# Fitting a minibinder to a bacterial 8-oxo-dGTP diphosphatase

A protein surface that mixes oily side chains with charged ones poses a chemical problem: a binder must cover the former without stranding the latter away from water. The largely helical site studied here, on an 8-oxo-dGTP diphosphatase from Bacteroidota, was such a surface. All structures were computed, and every verdict on binding was drawn from those models rather than measured.

Target sequence: MPDIFLIPVCCAIIEHEGKVLIAQRHAHTSNAYYWEFPGGKQEENESAEECLIREIREELSVKIHIKEQLKPVVHHYPDKSIELIPFVCNYDGSPVKPEEHKKVLWIQIEQFGDFQWSAADVKVWEQYINRFRK

Starting binder: HNSSSSSEDEELLRRFILRNLKKLIRKSERIERDPEMSPKEKRKAEILEGLSKALLKEVAGNKGVDLSEVLEFVFKTYAAIPEILENQ

Structure prediction before any mutation:
């Protein structure tokens, strides 16, 4: 088995008025039309938080405020493995302008099953929902 | 523990569980009726439907069910149900 290298990826669970923001992937990407939490790959010489703030600004044109980091999830693809680091955030309330996604929606958390998610994002949902357990 | 945050969290978890168990039941029923699904997939869906219905009844009518275990079931079942019906 080859040595495992984990590609660090960050994502934002942006909370607003009791809802969370989800984003739909474009047709020309892997997992076309799947839903995800917005974010991206952490670059060399930036922290995970810096990465998230940069990615959300680029992708959605909003400023976020990080509230909490959730437990990272590891996901293995045939050709790579990622460490997905979720952050719970709020944002400045400005209009969301998706630049990299087909569309975005604000959903009630219980609507999870109404959407198709990649396996990595399902693991992020589980970490997020676990926050409400005792 | 009677903090407003804790009580609101439990109600949120209950709403999440109830909604998603109902969704899983409907998805399972669609798989069972789909002629493109294999007999193995249909048998798995039938089992998951039965478990989902039993848990739905427990959560909807019972104050003592362990919501943590039901949440684990919801996420595992979502991962097990074929995605073909979600592309309709």
């Amino acid at each position: 088995m080859p040595d495992i290298f984990l590609i660090p990826v960050c994502c934002a669970i942006i909370e607003h008025e009791g809802k969370v923001l989800i984003a739909q992937r474009h047709a020309h990407t892997s997992n076309a039309y799947y839903w995800e939490f917005p974010g991206g790959k952490q670059e060399e010489n930036e922290s995970a938080e810096e990465c998230l703030i940069r990615e959300i600004r680029e992708e959605l044109s909003v400023k976020i405020h990080i509230k909490e980091q959730l437990k990272p999830v590891v996901h293995h693809y045939p050709d790579k493995s990622i460490e997905l680091i979720p952050f719970v955030c709020n944002y400045d309330g400005s209009p969301v302008k998706p630049e990299e996604h087909k569309k975005v929606l604000w959903i009630q958390i219980e609507q999870f099953g109404d959407f198709q998610w990649s396996a990595a994002d399902v693991k992020v949902w589980e970490q997020y929902i676990n926050r409400f357990r005792k | 523990h009677n903090s407003s945050s804790s009580s609101e969290d439990e109600e949120l978890l209950r709403r999440f569980i109830l909604r998603n168990l109902k969704k899983l039941i409907r998805k399972s029923e669609r798989i069972e009726r789909d002629p493109e699904m294999s007999p193995k997939e249909k048998r798995k869906a039938e089992i998951l439907e039965g478990l989902s219905k039993a848990l739905l009844k427990e959560v909807a009518g019972n104050k003592g069910v362990d919501l943590s275990e039901v949440l684990e079931f919801v996420f595992k079942t979502y991962a097990a149900i074929p995605e073909i019906l979600e592309n309709q």

The 88-residue minibinder faced the site with helices 1 and 3. Each variant was made from, and compared with, the parent sequence, meaning the best design up to that point. Substitutions always refer to the binder.

## Variant 1: p.Asn20His/p.Glu83Asn

Asn20, in helix 1, hydrogen-bonded to the backbone of target Glu110 and Gly113, while Glu83, in helix 3, only grazed target Tyr34 and Gln116. Computed binding fell steeply, and no reliable complex emerged. A histidine ring may have been unable to reproduce the amide's hydrogen bonds, although the two changes were not separated.

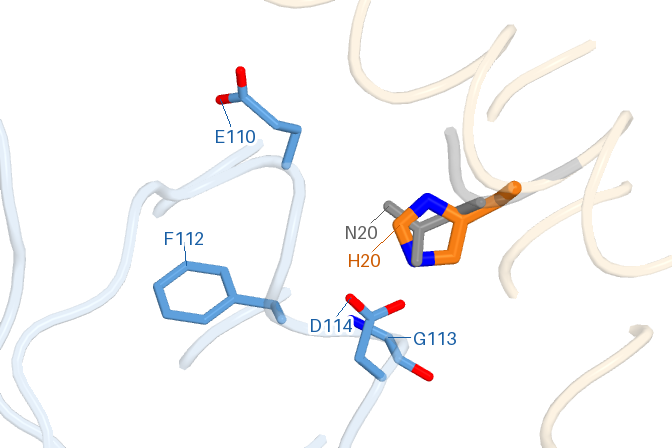
The p.Asn20His substitution near target Glu110 and Gly113, with the old side chain gray, the new one orange and target residues blue. These views use one predicted model apiece and draw its polar contacts as dashes; the description keeps to bonds found in a majority of the models.

## Variant 2: p.Tyr78Thr

Tyr78, in helix 3, lay against target Phe112, Trp117 and Val122 and hydrogen-bonded to the backbone of Phe115. The variant came out far behind in the prediction. Threonine held no lasting contact and the binder shifted: its Phe16 left target Ile109 and Phe112 for Trp125, and new polar contacts elsewhere did not compensate. A short side chain probably could not span this hydrophobic patch.

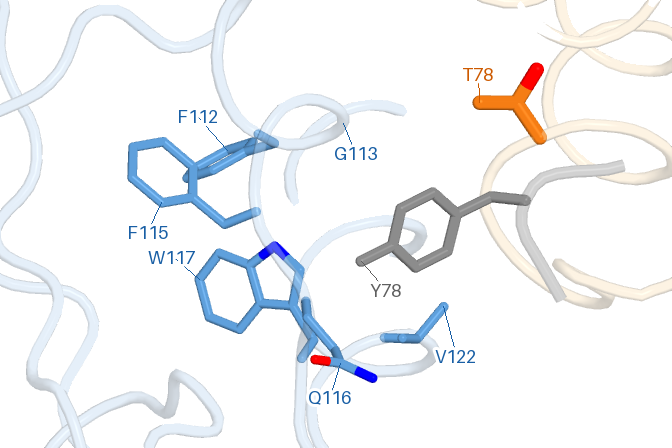
The p.Tyr78Thr substitution beside target Phe112, Trp117 and Val122.

## Variant 3: p.Arg19Gln/p.Phe75Tyr/p.Tyr78Trp

Arg19, in helix 1, touched target Glu110 and Gln111, bonded to the Glu110 backbone and formed a salt bridge with Asp114. Phe75, in helix 3, nestled among target Phe112, Trp125, Glu126 and Ile129, near the patch under Tyr78. Predicted binding was greatly reduced, with no dependable placement. Both rings stayed aromatic, so their extra bulk may have been at fault, but the change at position 19 could also have contributed.

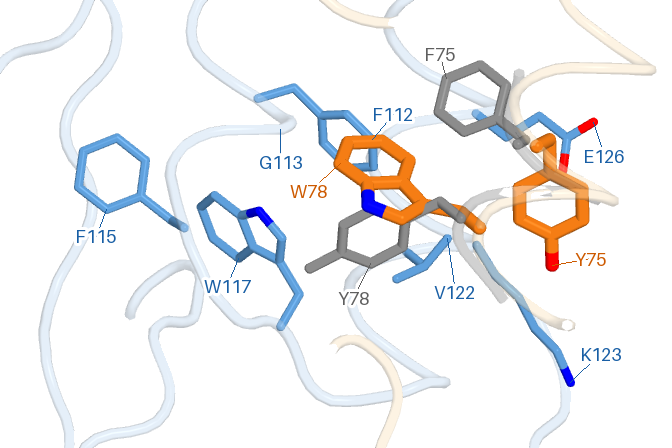
The p.Phe75Tyr and p.Tyr78Trp substitutions, overlaid on the parent's pose near target Phe112, Val122 and Glu126.

## Variant 4: p.Leu71His

Leu71, in helix 3, rested against target Ile129 and Arg133. With this lone change, computed binding went down sharply and the binder's position became uncertain. Leucine suits both an isoleucine and the hydrocarbon stem of an arginine, and a polar ring was probably a poor replacement.

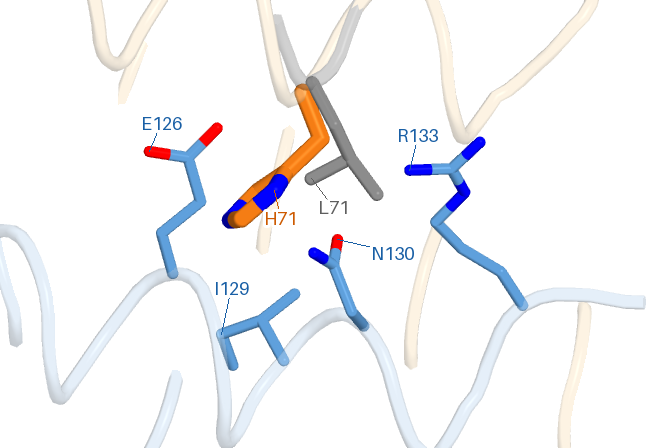
The p.Leu71His substitution, overlaid on the parent's pose beside target Ile129 and Arg133.

## Variant 5: p.Phe16Lys

The ring of Phe16, in helix 1, contacted target Ile109, Glu110, Phe112 and Ile129. Lysine put the design far behind in the prediction, without a trustworthy bound arrangement. Despite the nearby glutamate, the likely cost was losing a broad nonpolar face and placing a charge among hydrophobic groups.

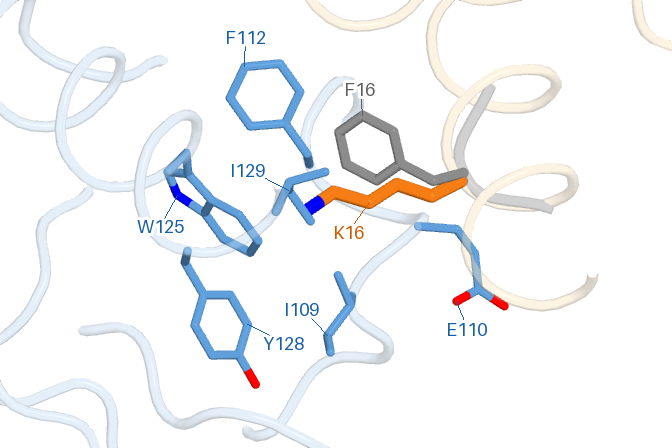
The p.Phe16Lys substitution, overlaid on the parent's pose among target Ile109, Phe112 and Ile129.

## Variant 6: p.Asp9Ile/p.Lys27Gln/p.Tyr78Ser

In helix 1, Asp9 touched target Phe132 and Lys27 bonded to the backbone of target Gly113, while Tyr78 covered the patch around target Trp117. Predicted binding dropped heavily, and the model offered no firm docking. Shortening Tyr78 had been damaging by itself, making serine a plausible cause and leaving the other substitutions unjudged.

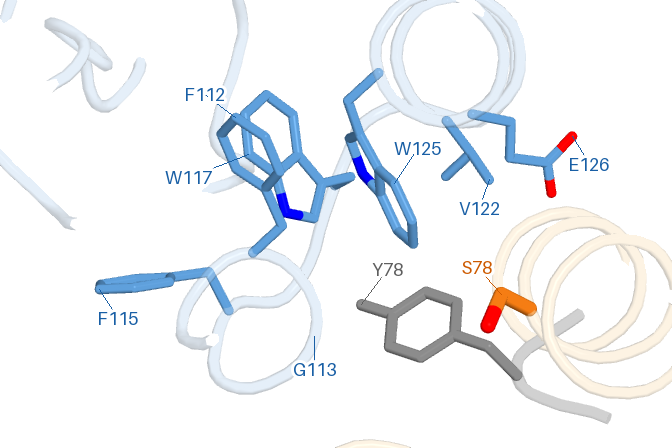
The p.Tyr78Ser substitution near target Phe112, Trp117 and Val122.

## Variant 7: p.Leu12Tyr/p.Lys23Leu/p.Phe75Asn

In helix 1, Leu12 met target Ile109 and Phe132, and Lys23 lay along target Gly113 and paired with Asp114. Phe75 adjoined target Trp125 and Ile129. The result was a large fall in computed binding, with no credible complex. Removing a salt bridge, replacing a ring with a small amide and enlarging Leu12 could each have mattered.

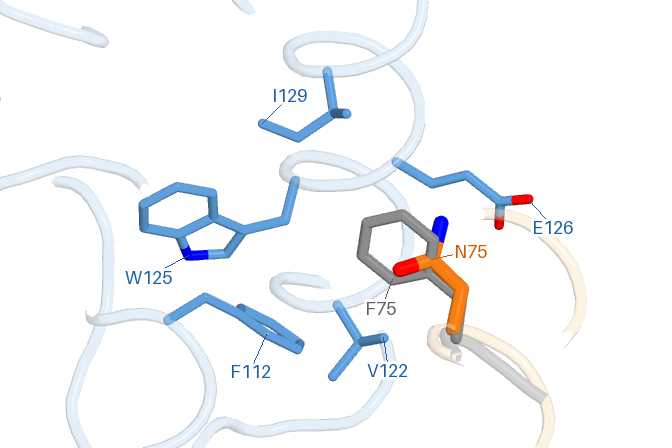
The p.Phe75Asn substitution, overlaid on the parent's pose near target Phe112, Trp125 and Ile129.

## Variant 8: p.Asn20Tyr/p.Phe75Lys

Asn20 supplied hydrogen bonds to the target backbone, and Phe75 supplied packing around target Phe112 and Trp125. Predicted binding was severely reduced, and the binder could not be placed with assurance. Tyrosine may have been too large for the amide's niche, and lysine too polar for the ring's, even with target Glu126 close by.

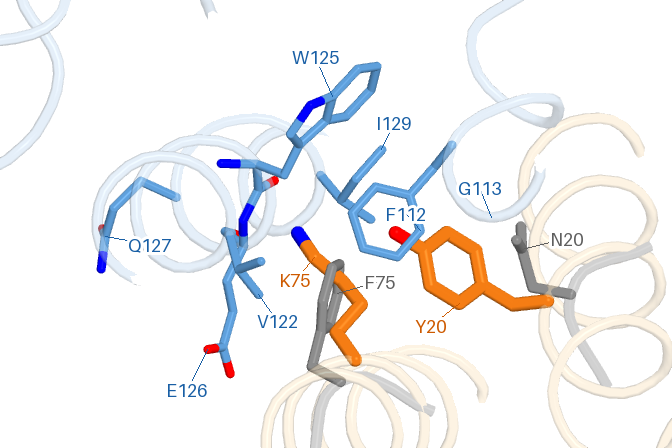
The p.Phe75Lys and p.Asn20Tyr substitutions, overlaid on the parent's pose near target Gly113, Trp125 and Glu126.

## Variant 9: p.Glu83Met

Glu83 sat at the fringe of the interface, just brushing target Tyr34 and Gln116. Computed binding went down, and the starting design remained the parent sequence. Methionine found no consistent partner and the binder moved. The slight contacts at this position did not explain the loss.

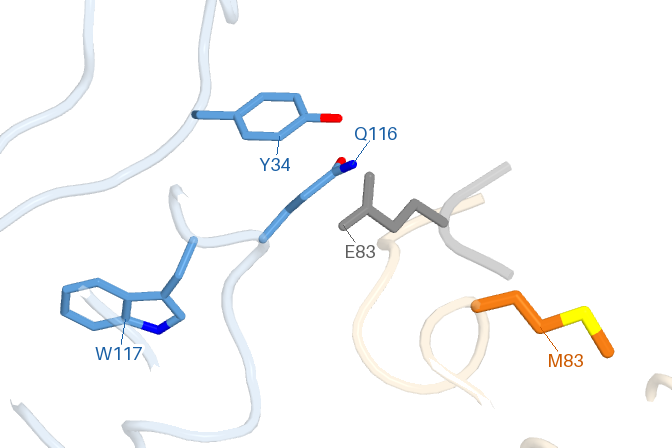
The p.Glu83Met substitution near target Tyr34, Gln116 and Trp117.

## Variant 10: p.Asp9Asn/p.Ser68His/p.Ala79Val

Asp9 touched target Phe132. In helix 3, Ser68 hydrogen-bonded to target Arg133, and Ala79 had no regular partner. This variant came out ahead in the prediction and became the parent sequence, with all three substitutions.

Asn9 still met target Phe132, His68 both bonded to and lay against Arg133, and Val79 reached Val122. Added packing beside the existing hydrophobic contacts was a likely benefit, though no single substitution could be credited.

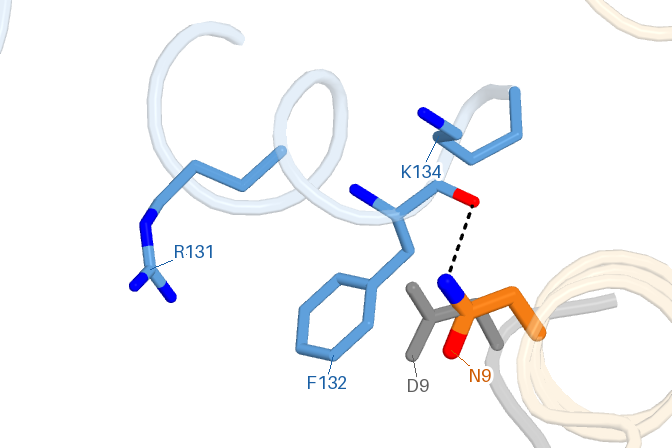
The p.Asp9Asn substitution beside target Phe132.

## Variant 11: p.Leu12Met/p.Phe16His/p.Leu71Asp

Leu12, Phe16 and Leu71 together covered target Ile109, Phe112, Ile129 and Phe132. Against the new parent sequence, computed binding plunged, and no convincing complex remained. Polar replacements at positions 16 and 71 had each been costly alone, and the same chemistry probably applied here. Any attraction between Asp71 and target Arg133 was evidently insufficient.

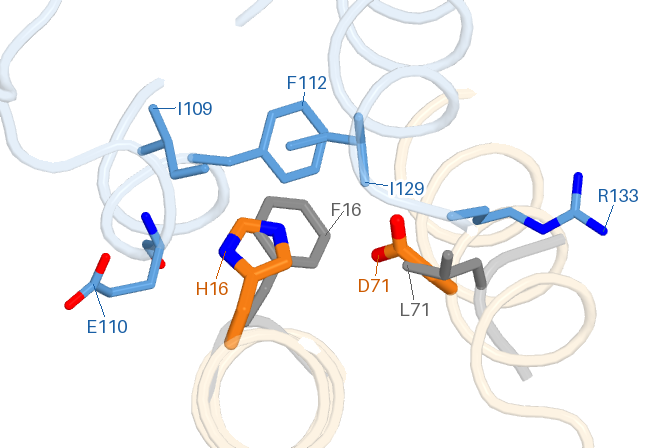
The p.Phe16His and p.Leu71Asp substitutions, overlaid on the parent's pose near target Phe112, Ile129 and Arg133.

## Variant 12: p.Leu13Met/p.Phe16Leu

Leu13, in helix 1, leaned on target Phe132 and Arg133, about a turn from Phe16 and its contacts around target Phe112. The pair finished well behind in the prediction, with the binding mode unresolved. Both replacements were hydrophobic, suggesting that shape mattered as well as oiliness, though either could have been responsible.

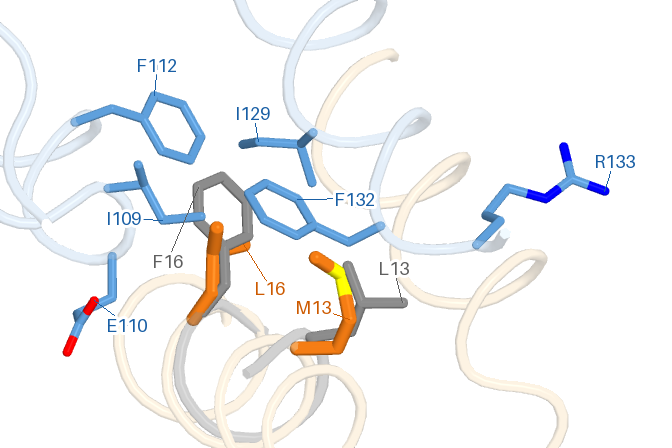
The p.Phe16Leu and p.Leu13Met substitutions near target Phe112, Ile129 and Phe132.

## Variant 13: p.Pro82Ala

Pro82, in helix 3, made no persistent contact with the target. Predicted binding was improved, and Ala82 was carried into the parent sequence.

The alanine settled against target Ala119. Binder Val79 also gained contact with target Lys123, and binder Glu86 bonded to the Ala119 backbone. Proline lacks the backbone NH that a regular helix needs, so its removal may have let this stretch lie closer to the target.

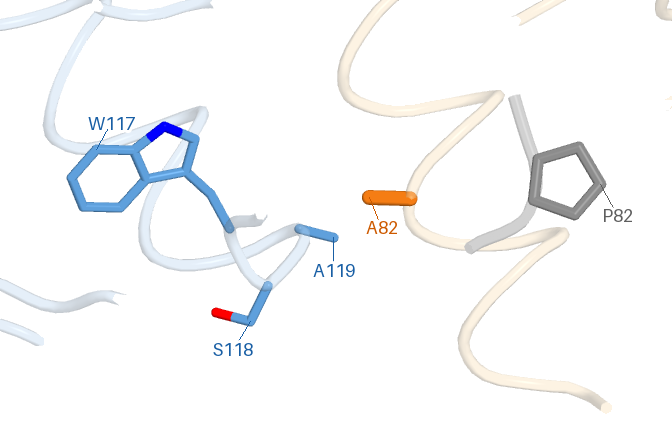
The p.Pro82Ala substitution near target Ser118 and Ala119, with the old binder overlaid on the new pose.

## Variant 14: p.His1Asn

His1, in the binder's N-terminal loop, only skimmed target Arg131. Predicted binding was essentially unchanged, and the substitution was not kept. Asparagine made no stable contact, consistent with a terminus that contributed little.

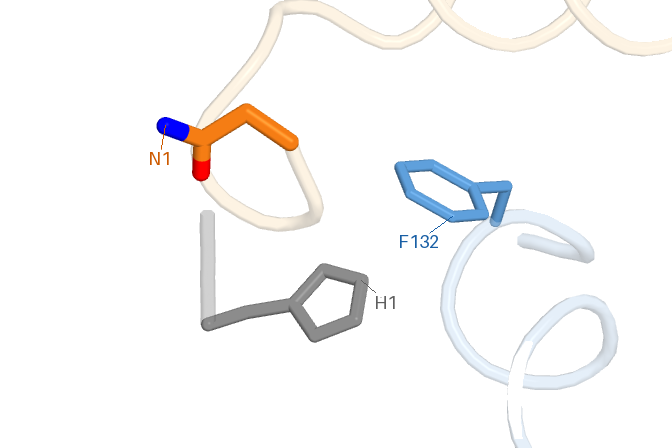
The p.His1Asn substitution and target Phe132, with the old binder overlaid on the new pose.

## Variant 15: p.Arg19His/p.Glu72Asp

Arg19 engaged target Glu110, Gln111 and Asp114, while Glu72, in helix 3, formed a salt bridge with target Arg133. Computed binding went up, and both substitutions joined the parent sequence.

His19 lay against target Glu110 and hydrogen-bonded to Asp114. Asp72 kept the salt bridge, despite sitting near the like charge of target Glu126. Binder Arg15 gained packing with target Glu110, and binder His68 added a backbone hydrogen bond with Arg133. Shorter side chains may have allowed a snugger fit, but their separate effects were unknown.

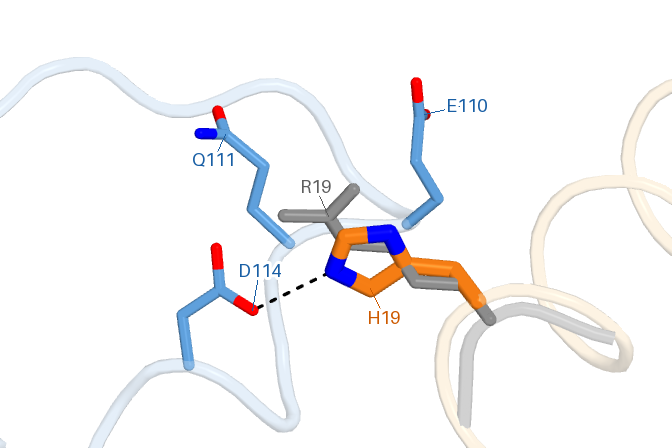
The p.Arg19His substitution beside target Glu110, Gln111 and Asp114.

## Variant 16: p.Leu12Tyr/p.Leu13Arg/p.Phe16Met

Leu12 and Leu13 now both touched target Phe132, with Leu13 also meeting Arg133 and Phe16 spanning Ile109, Glu110, Phe112 and Ile129. Predicted binding was reduced by a wide margin.

Tyr12 and Arg13 made only glancing contacts, and Met16 retained just target Glu110 and Ile129. Binder Asn9, Arg15 and His19 lost packing too. Helix 1 had apparently loosened, and a new hydrogen bond from binder Lys27 to target Gln116 did not offset this.

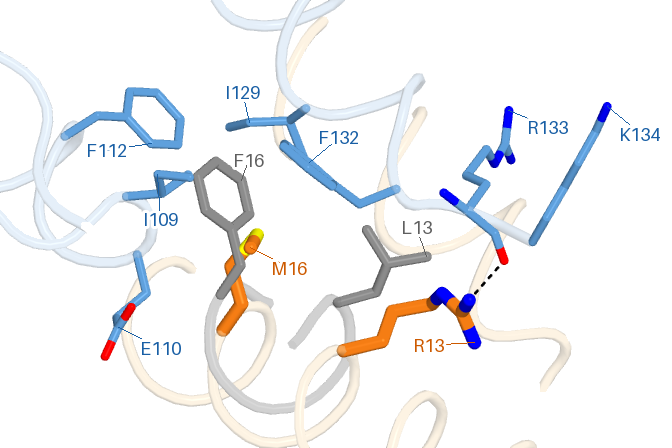
The p.Phe16Met and p.Leu13Arg substitutions near target Ile109, Phe112, Phe132 and Arg133.

## Variant 17: p.Leu13Asn/p.Arg15His/p.Asp72Glu

Leu13 contacted target Phe132 and Arg133, while Arg15 and Asp72 formed salt bridges with target Glu110 and Arg133, respectively. The variant fell behind in the prediction and was set aside.

Asn13 bonded to target Arg133 but left Phe132, as did binder Asn9 and Leu12. Neither His15 nor Glu72 held a partner. Since Glu72 had reached Arg133 in an earlier parent sequence, its reach seemed to depend on context. Lost packing and ion pairs probably outweighed the few contacts gained.

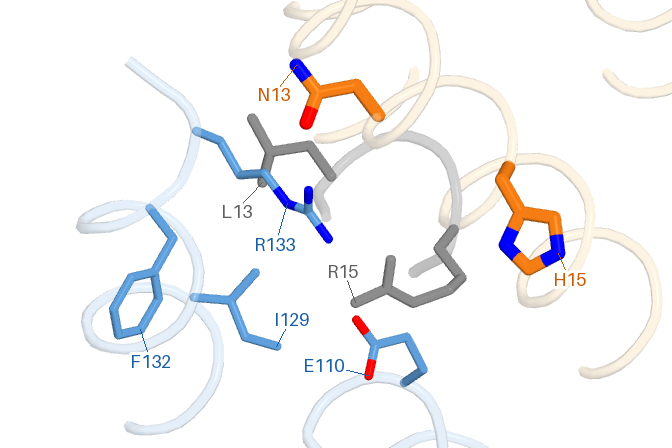
The p.Leu13Asn and p.Arg15His substitutions near target Glu110, Phe132 and Arg133.

## Variant 18: p.Arg15Lys/p.Phe75Leu/p.Glu83Asp

Arg15 paired with target Glu110, Phe75 sat among target Phe112, Trp125, Glu126 and Ile129, and Glu83 now brushed target Ala119. Computed binding declined, so the parent sequence stood.

Lys15 touched target Glu110 without the salt bridge, Leu75 kept only Glu126, and Asp83 stayed peripheral. Binder His68 lost its hydrogen bonds to target Arg133, although binder Leu12 regained Ile109. Leucine probably underfilled the ring's space, but the lost polar contacts may have mattered as well.

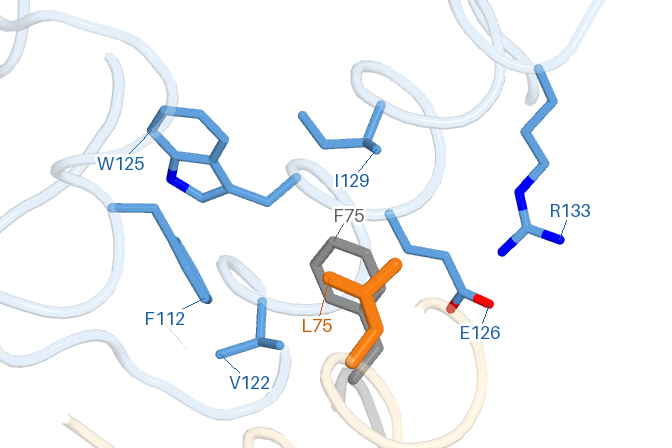
The p.Phe75Leu substitution among target Phe112, Trp125, Glu126 and Ile129.

## The resulting design

Variant 15 was the best overall, far ahead of the start in predicted binding and with a confidently modelled interface. It carried p.Asp9Asn/p.Arg19His/p.Ser68His/p.Glu72Asp/p.Ala79Val/p.Pro82Ala.

Final sequence: HNSSSSSENEELLRRFILHNLKKLIRKSERIERDPEMSPKEKRKAEILEGLSKALLKEVAGNKGVDLHEVLDFVFKTYVAIAEILENQ

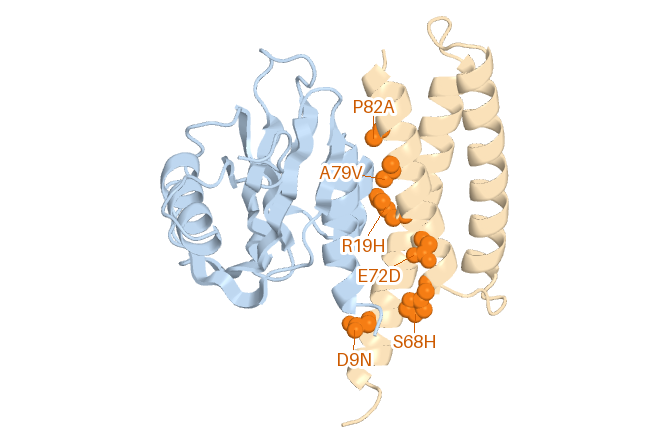
The whole final complex, with the target pale blue, the binder pale orange and side chains that differ from the start shown as orange spheres.

## What this target asked of a binder

The predictions favored a hydrophobic core of binder Phe16, Leu71, Phe75 and Tyr78 over target Ile109, Phe112, Val122, Trp125 and Ile129, with Leu12 and Leu13 covering target Phe132. Single substitutions supported positions 16, 71 and 78, whereas the case for 12, 13 and 75 rested on combined changes.

Around that core, the favored design used polar groups with definite partners: Asn20 for the target backbone, Arg15 for target Glu110, His19 and Lys23 for target Asp114, and His68 and Asp72 for target Arg133. Compact nonpolar residues, Val79 and Ala82, extended helix 3's contact to target Val122 and Ala119.

The predictions argued against polar or charged replacements in the core, shrinking Tyr78, proline at position 82 and methionine at position 83. Even conservative exchanges of the core rings appeared only in variants that fell behind. Computed gains came from keeping those rings and refining the positions around them.